# Fitting a nanobody to a helical face of a SUKH-4 immunity protein

A binder at this site has to serve two kinds of chemistry at once. The target, a SUKH-4 family immunity protein from Streptomyces niveus (possibly just one domain of it), presents aromatic and aliphatic side chains along its helices, with arginines and carboxylates close beside them. Covering the greasy surface risks stripping water from those charges without giving them a partner.

Target sequence: MRSRWDRDIESFVFCLAEFRKLRDAKTEDSDNETLIHSFRTAVSAFDPTPLADEDSDWNLMLDEIIDGLW

Starting nanobody, a VHH of 114 residues: QVQLVESGGGLVQVGGSLRLSCVVSGSVILIPFIGWYRQAPGKRREMVADIFYDGSPFYAGSVKGRFTISRDNAKKTSYLQMNNVKPEDTGVYYCRLFSPRSYWGQGTQVTVSS

Predicted structure:
């Protein structure tokens, strides 16, 4: 039986791994929309909870990347 | 409970250098990912740099080549070395930790003057 704590940690580690992929793929010429789409797709398929709240820190960081503040 | 405390802010002249520190304390075993953000008056808070626990850094384009992020895992501290500072670097600098919740420091003011 998996606890909610075990699930939350597993999802966080997954999100970090996917975010690192996004970050490592960014270049001056990269398509931020495509990178963010790939991140959202992978994370939501694994566990939609981290991105469900529009005010989550993950969503706020993705918005900053879309807005060019990275 | 986890606390982040930034320090090292202050007044610095254009072209000068300043080093910021972020000390993480409390019941935290691992610091997987820590970042530096800044906010100038009337502007949105923006990412400056981040660093993974293995030392892999990332920089916003506006600071790349001028700022260096580092960390000392034994001291649970991240550093932001600011070189060749510009007026647009003025703002409150915050550190942020994900583990697995997001934690923010209180901020430290950096003011770049001519």
């Amino acid at each position: 039986m998996r606890s909610r704590w075990d699930r939350d940690i597993e999802s966080f580690v997954f999100c970090l791994a996917e975010f690192r992929k996004l970050r490592d793929a960014k270049t001056e010429d990269s398509d931020n929309e495509t990178l963010i789409h790939s991140f959202r797709t992978a994370v939501s398929a694994f566990d939609p909870t981290p991105l469900a709240d529009e005010d989550s820190d993950w969503n706020l960081m993705l918005d900053e990347i879309i807005d060019g503040l990275w | 409970q986890v606390q982040l405390v930034e320090s090292g802010g202050g007044l610095v002249q254009v072209g000068g250098s300043l080093r910021l520190s972020c000390v993480v304390s409390g019941s935290v075993i691992l610091i997987p990912f820590i970042g530096w953000y800044r906010q100038a008056p009337g502007k949105r808070r923006e990412m400056v740099a981040d660093i993974f626990y293995d030392g892999s850094p990332f920089y916003a384009g506006s600071v790349k080549g001028r700022f260096t992020i580092s960390r000392d895992n034994a001291k649970k501290t991240s550093y932001l070395q600011m070189n060749n500072v510009k007026p647009e670097d003025t703002g409150v600098y915050y550190c942020r930790l994900f583990s697995p919740r997001s934690y923010w420091g209180q901020g430290t003011q950096v003011t770049v003057s001519s």

Numbering runs sequentially along each chain and follows no antibody scheme. Every structure and every outcome here is a computational prediction, and none is a measurement.

In the starting model, the binder's CDR1 lies against target F12, L16 and F19, CDR2 faces target R20 and R23, and CDR3 reaches target W5, F12, D57 and M61. The framework also takes part, meeting target D67, L69 and W70. Each trial edits the best design so far, called the template, and is compared with it.

## Trial 1

F52R, in CDR2, is predicted to be harmful, and the starting design remains the template. The phenylalanine lies across target L16, R20 and R23, whereas the arginine variant cannot be placed on the target with confidence. A likely reason is that the edit removes a flat nonpolar surface and puts a positive charge beside two others.

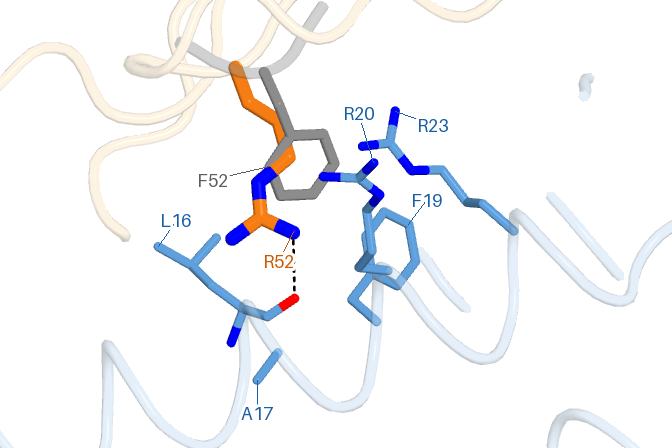
F52R near target L16, F19, R20 and R23, with the old side chain in gray, the new one in orange and target residues in blue. Dashes in these pictures mark polar contacts in a single prediction; the text follows the consensus of the predictions, so the two can differ.

## Trial 2

With L30I in CDR1, predicted affinity rises, and the variant becomes the template. Neither side chain holds a steady contact with the target. Elsewhere, binder R101 meets target D57, while binder R44 loses its salt bridge to target D67 and binder F58 leaves target W70. These contacts do not explain the gain, though the β-branched isoleucine may influence the shape of the loop.

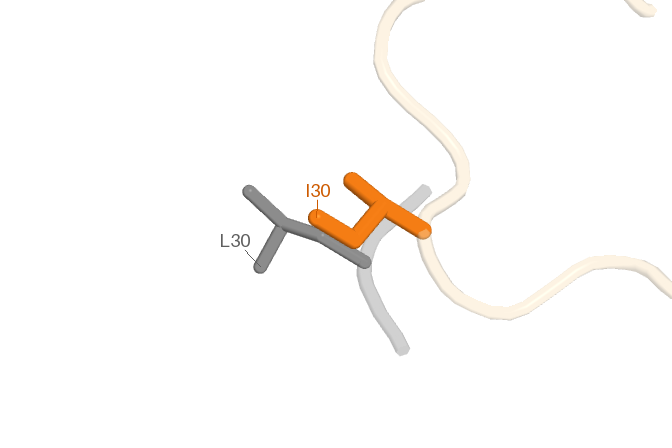
L30I, with no target residue close enough to be drawn.

## Trial 3

P32A in CDR1, together with F52W and F58Y in CDR2, is predicted to boost binding greatly, and all three edits enter the template. Where the proline touches target F12, the alanine touches L16. The tryptophan keeps target L16 and R20 and trades R23 for F19, extending over more of the hydrophobic patch. The tyrosine stays against target R23 and adds a hydrogen bond to D24, which a phenylalanine ring cannot supply.

Binder Y37 and R96 also pick up target W70 and M61 respectively, and binder R44 regains its bridge to D67. Against that, binder S56 loses its hydrogen bonds to target R23, and R96 its salt bridge to target E64. The larger ring and the new hydroxyl are both plausible contributors, but this trial cannot divide the credit.

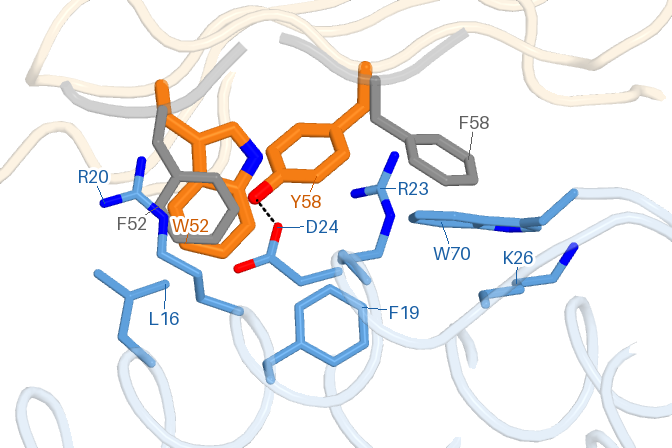
F52W and F58Y among target L16, F19, R20, R23, D24 and W70.

## Trial 4

Y58K in CDR2 and P100H in CDR3 are predicted to be harmless but no improvement, so the template stands. The lysine gives up target D24, yet still lies along R23 and hydrogen bonds to the backbone of R23 and K26. The histidine only grazes target F12 and D57, where the proline rests firmly on F12. Binder F33 shifts from target F19 to M61 and W70. One set of polar contacts may be standing in for another, so an aromatic ring at binder position 58 does not appear essential.

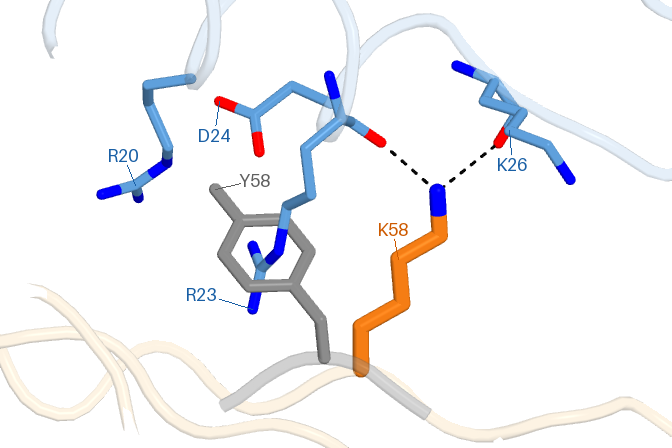
Y58K beside target R20, R23, D24 and K26.

## Trial 5

D54P, in CDR2, is computed to be strongly unfavorable and is not kept. The aspartate forms a salt bridge with target R20, and with proline there the model finds no reliable arrangement of the complex. Losing the charge partner is a reasonable explanation, although proline also restricts the backbone and could distort the turn.

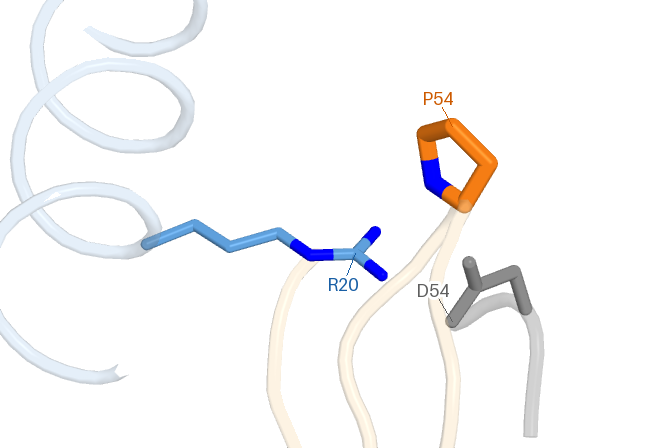
D54P next to target R20.

## Trial 6

Predicted affinity falls steeply with A32V and F33D in CDR1 plus S102N in CDR3, and the template is unchanged. In the template, binder A32 touches target L16, F33 touches F19, and S102 hydrogen bonds to D57 through both backbone and side chain. The variant has no trustworthy docked structure to compare. A carboxylate facing the ring of target F19 is the most obvious chemical mismatch, but the other two edits may contribute.

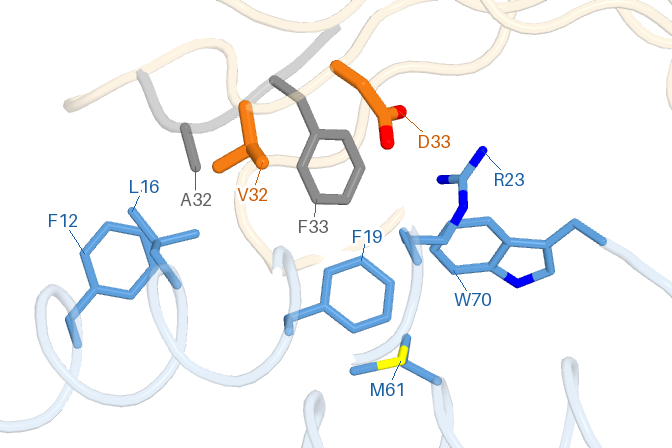
A32V and F33D near target F12, L16, F19 and M61.

## Trial 7

F98Y, in CDR3, is predicted to diminish binding sharply, so phenylalanine stays. Both rings sit among target F12, D57, W58 and M61. The tyrosine even adds a hydrogen bond to target W58, and binder R96 gains a salt bridge to target E64, so the contacts alone do not account for the loss. Perhaps the hydroxyl crowds this largely nonpolar pocket, or costs more to remove from water than one hydrogen bond repays.

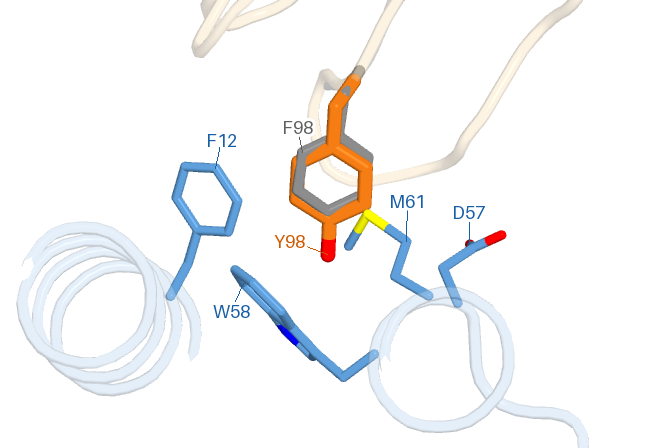
F98Y among target F12, D57, W58 and M61.

## Trial 8

The combination of A32K and F33L in CDR1 with Y53H in CDR2 is predicted to be very harmful and is dropped. The lysine still touches target L16, and the leucine reaches both L16 and F19, but the histidine loses the tyrosine's hold on L16. Farther away, binder M47 loses its backbone hydrogen bond to target L69, Y58 its hydrogen bond to target D24, and F98 its contact with target W58. Bringing more polar side chains to the L16 patch may unsettle the whole fit, though no single edit can be blamed.

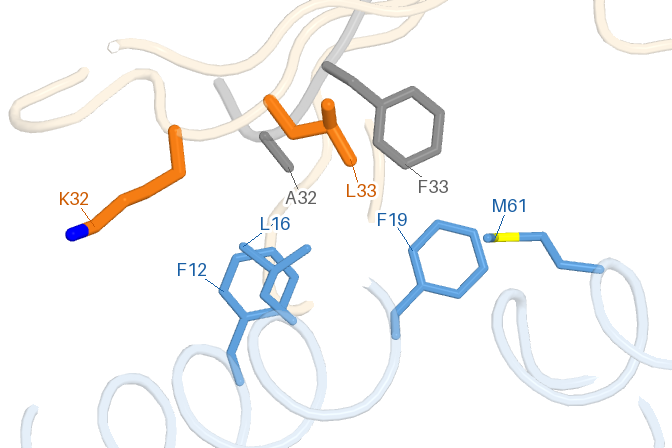
F33L and A32K facing target F12, L16, F19 and M61.

## Trial 9

Y58W, in CDR2, brings a large fall in predicted affinity, and the template keeps its tyrosine. The tryptophan still lies against target R23 but loses D24, hydrogen bond included. Binder Y37 also leaves target W70 and F98 leaves D57, although a few contacts form elsewhere. The lysine variant in trial 4 loses D24 without a net penalty, so that bond is probably not the whole explanation. The indole may be too bulky here, and it makes no replacement hydrogen bond.

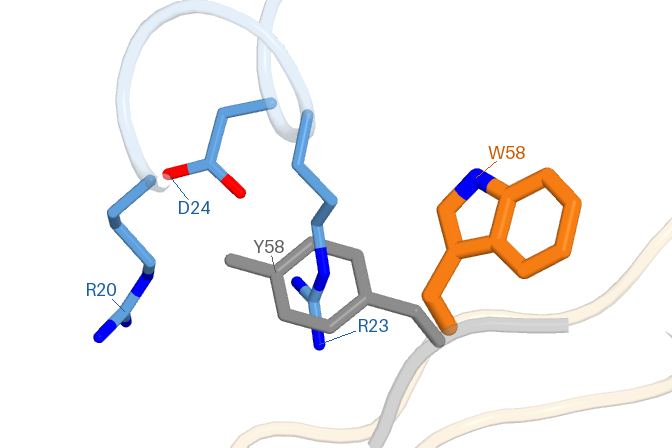
Y58W beside target R20, R23 and D24.

## Trial 10

S56V in CDR2 and R101D in CDR3 are predicted to be helpful, and the pair is carried into the template. The valine gives up the serine's hydrogen bond to target R20 and only brushes that residue, while position 101 has marginal contact with target D57 before and after. The gains appear at other positions: binder Y58 now lies against target R20 and hydrogen bonds to it, and binder I30 reaches target I9. The benefit may therefore be indirect, and it cannot be assigned to either edit alone.

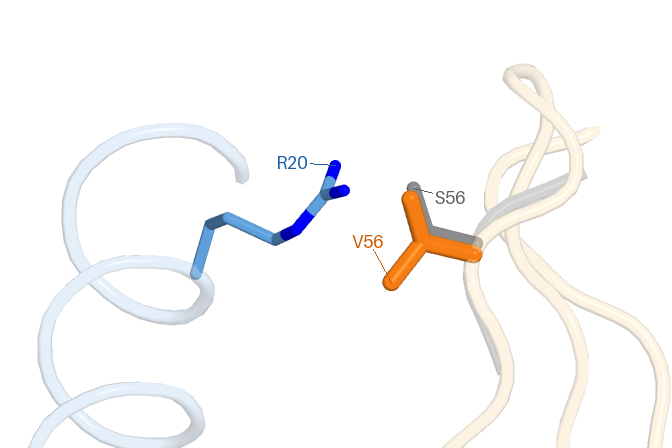
S56V next to target R20.

## Trial 11

Taken together, D50E and V56T in CDR2 and S102R in CDR3 are computed to be highly unfavorable, leaving the template as it is. Locally, each looks reasonable. The glutamate keeps the salt bridge to target R23, the threonine hydrogen bonds to R20, and the arginine replaces the serine's hydrogen bonds to target D57 with a salt bridge while also reaching the backbone of D55. However, binder F33 loses target F19, and framework R44 and E46 lose close contact with target D67 and L69. The longer side chains may make their polar contacts at the expense of the surrounding fit.

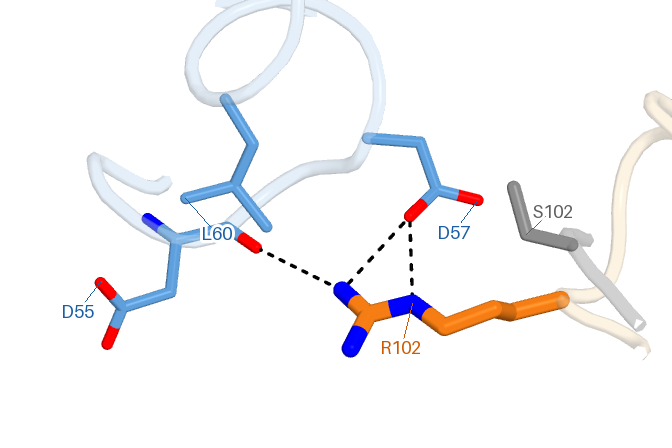
S102R near target D55, D57 and L60.

## Trial 12

Pairing D50N with Y58W, both in CDR2, is predicted to diminish binding greatly, and neither is retained. The neutral asparagine loses the salt bridge to target R23 and merely skims W70. The tryptophan abandons target R20, R23 and D24 for W70. Binder D54 picks up R23, but I30 and F33 lose target I9 and F19. Since Y58W alone is strongly unfavorable in trial 9, the separate cost of neutralizing D50 remains unknown.

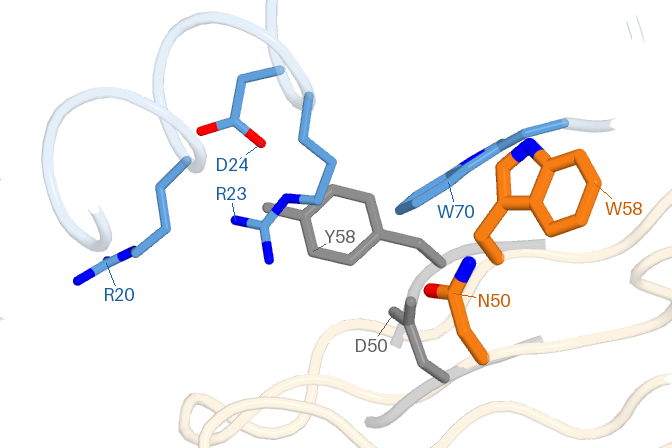
Y58W and D50N among target R20, R23, D24 and W70.

## Trial 13

W52F and P57L in CDR2, with D101G in CDR3, are predicted to be very harmful, so the template holds. The smaller ring keeps target F19 and R20 and gains R23, but lets go of L16. Binder position 57 has no steady contact either way, and the glycine makes a backbone hydrogen bond to target D57, which the aspartate only grazes. Binder R44 loses its salt bridge to target D67. Reduced cover of the hydrophobic patch could contribute, as could a looser backbone after removing a proline and adding a glycine.

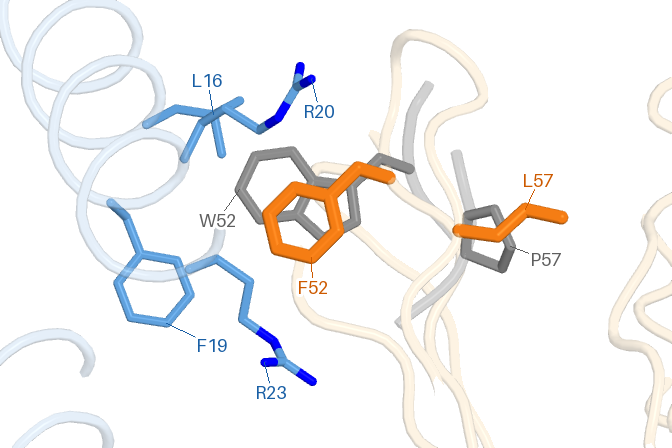
W52F and P57L with target L16, F19, R20 and R23.

## Trial 14

With I30S in CDR1, D54L in CDR2 and S99G in CDR3, predicted affinity falls a long way, and the edits are discarded. No dependable complex emerges. In the template, binder I30 touches target I9 and F12, D54 pairs with R20, and S99 is at the fringe of F12. This is the second variant lacking D54 that fails to dock convincingly, which fits a role for that salt bridge, although the other two edits cloud the inference.

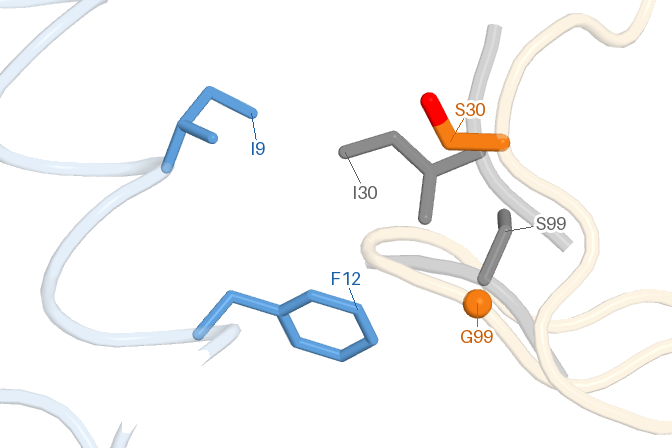
I30S and S99G near target I9 and F12, with the variant laid onto the template's pose.

## Trial 15

R96A and D101S, both in CDR3, are computed to be unfavorable and are not adopted. The arginine forms a salt bridge with target D57 and lies against M61, while the alanine holds neither. Position 101 stays marginal to target D57, and binder I30 and A32 lose target I9 and F12 respectively. Removing the arginine is the more direct explanation, but it is not tested alone.

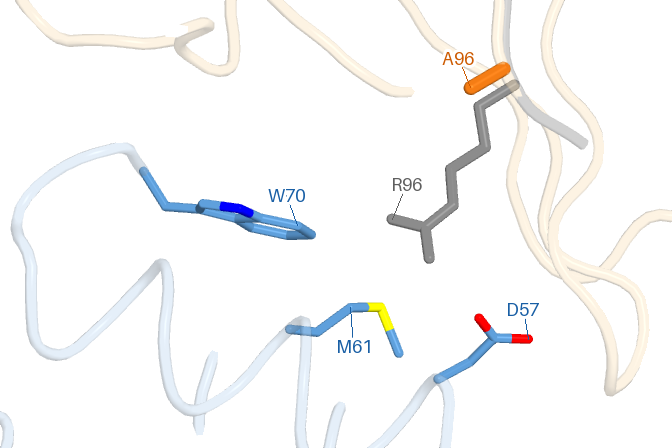
R96A with target D57, M61 and W70.

## Trial 16

I30L in CDR1 combined with W52F in CDR2 is predicted to diminish binding severely, and the template is retained. The leucine keeps target F12 but loses I9. The phenylalanine touches target L16, F19 and R20, as the tryptophan does, and adds R23, so its own contacts reveal no defect. Across the interface, binder R96 switches its salt bridge from target D57 to E64, and S102 loses a hydrogen bond to D57, suggesting a shift in how the nanobody sits.

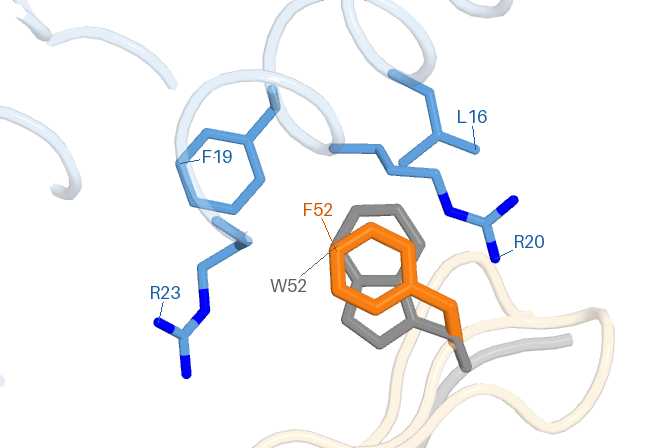
W52F against target L16, F19, R20 and R23.

## Trial 17

I30L alone, in CDR1, is predicted to be harmless, with no gain to justify changing the template. The leucine again keeps target F12 and loses I9, so that contact seems dispensable, and the advantage of isoleucine in trial 2 apparently depends on context. The comparison also points to W52F as the main source of the loss in trial 16, at least alongside L30. The broader indole probably fills its site better than a phenyl ring does.

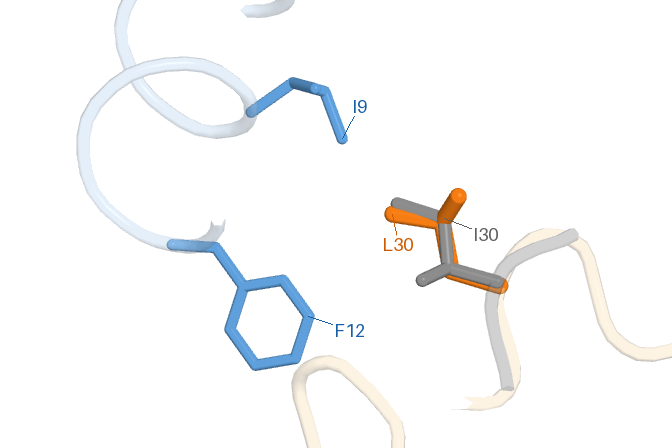
I30L beside target I9 and F12.

## The resulting design

The best design is the template from trial 10, which carries L30I, P32A, F52W, S56V, F58Y and R101D. Its modelled interface is confident, and it is predicted to bind far better than the starting nanobody.

Final sequence: QVQLVESGGGLVQVGGSLRLSCVVSGSVIIIAFIGWYRQAPGKRREMVADIWYDGVPYYAGSVKGRFTISRDNAKKTSYLQMNNVKPEDTGVYYCRLFSPDSYWGQGTQVTVSS

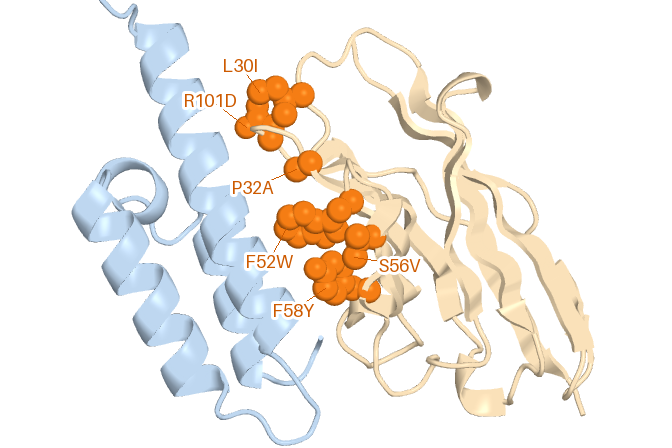
The whole final complex, with the target in pale blue, the binder in pale orange and the side chains that differ from the start as orange spheres.

## What this target wants from a binder

The predictions favor close nonpolar cover of the hydrophobic patch. The best-supported choices are tryptophan at binder position 52, spanning target L16, F19 and R20, and phenylalanine at 98, among target F12, D57, W58 and M61. Binder A32, F33 and Y53 complete the cover, though they are edited only in combinations, and position 30 accepts isoleucine or leucine in the final design.

Around that patch, the models favor matched charges and hydrogen bonds. Binder D54 and D50 pair with target R20 and R23, with firmer evidence for D54, while binder R96 and S102 hold target D57. Tyrosine at binder position 58 bonds to target R20 and D24, and lysine there is tolerated in the one combination tried. Framework Y37, R44, E46 and M47, never edited, hold the target's D67, L69 and W70.

The predictions argue against arginine or a smaller ring at binder position 52, proline at 54, tyrosine at 98 and tryptophan at 58. Variants that put charge at 32 or 33 also fare badly, albeit with other edits present. An extra hydrogen bond or salt bridge is no assurance of a predicted gain here, so each one is best judged alongside the fit of the whole interface.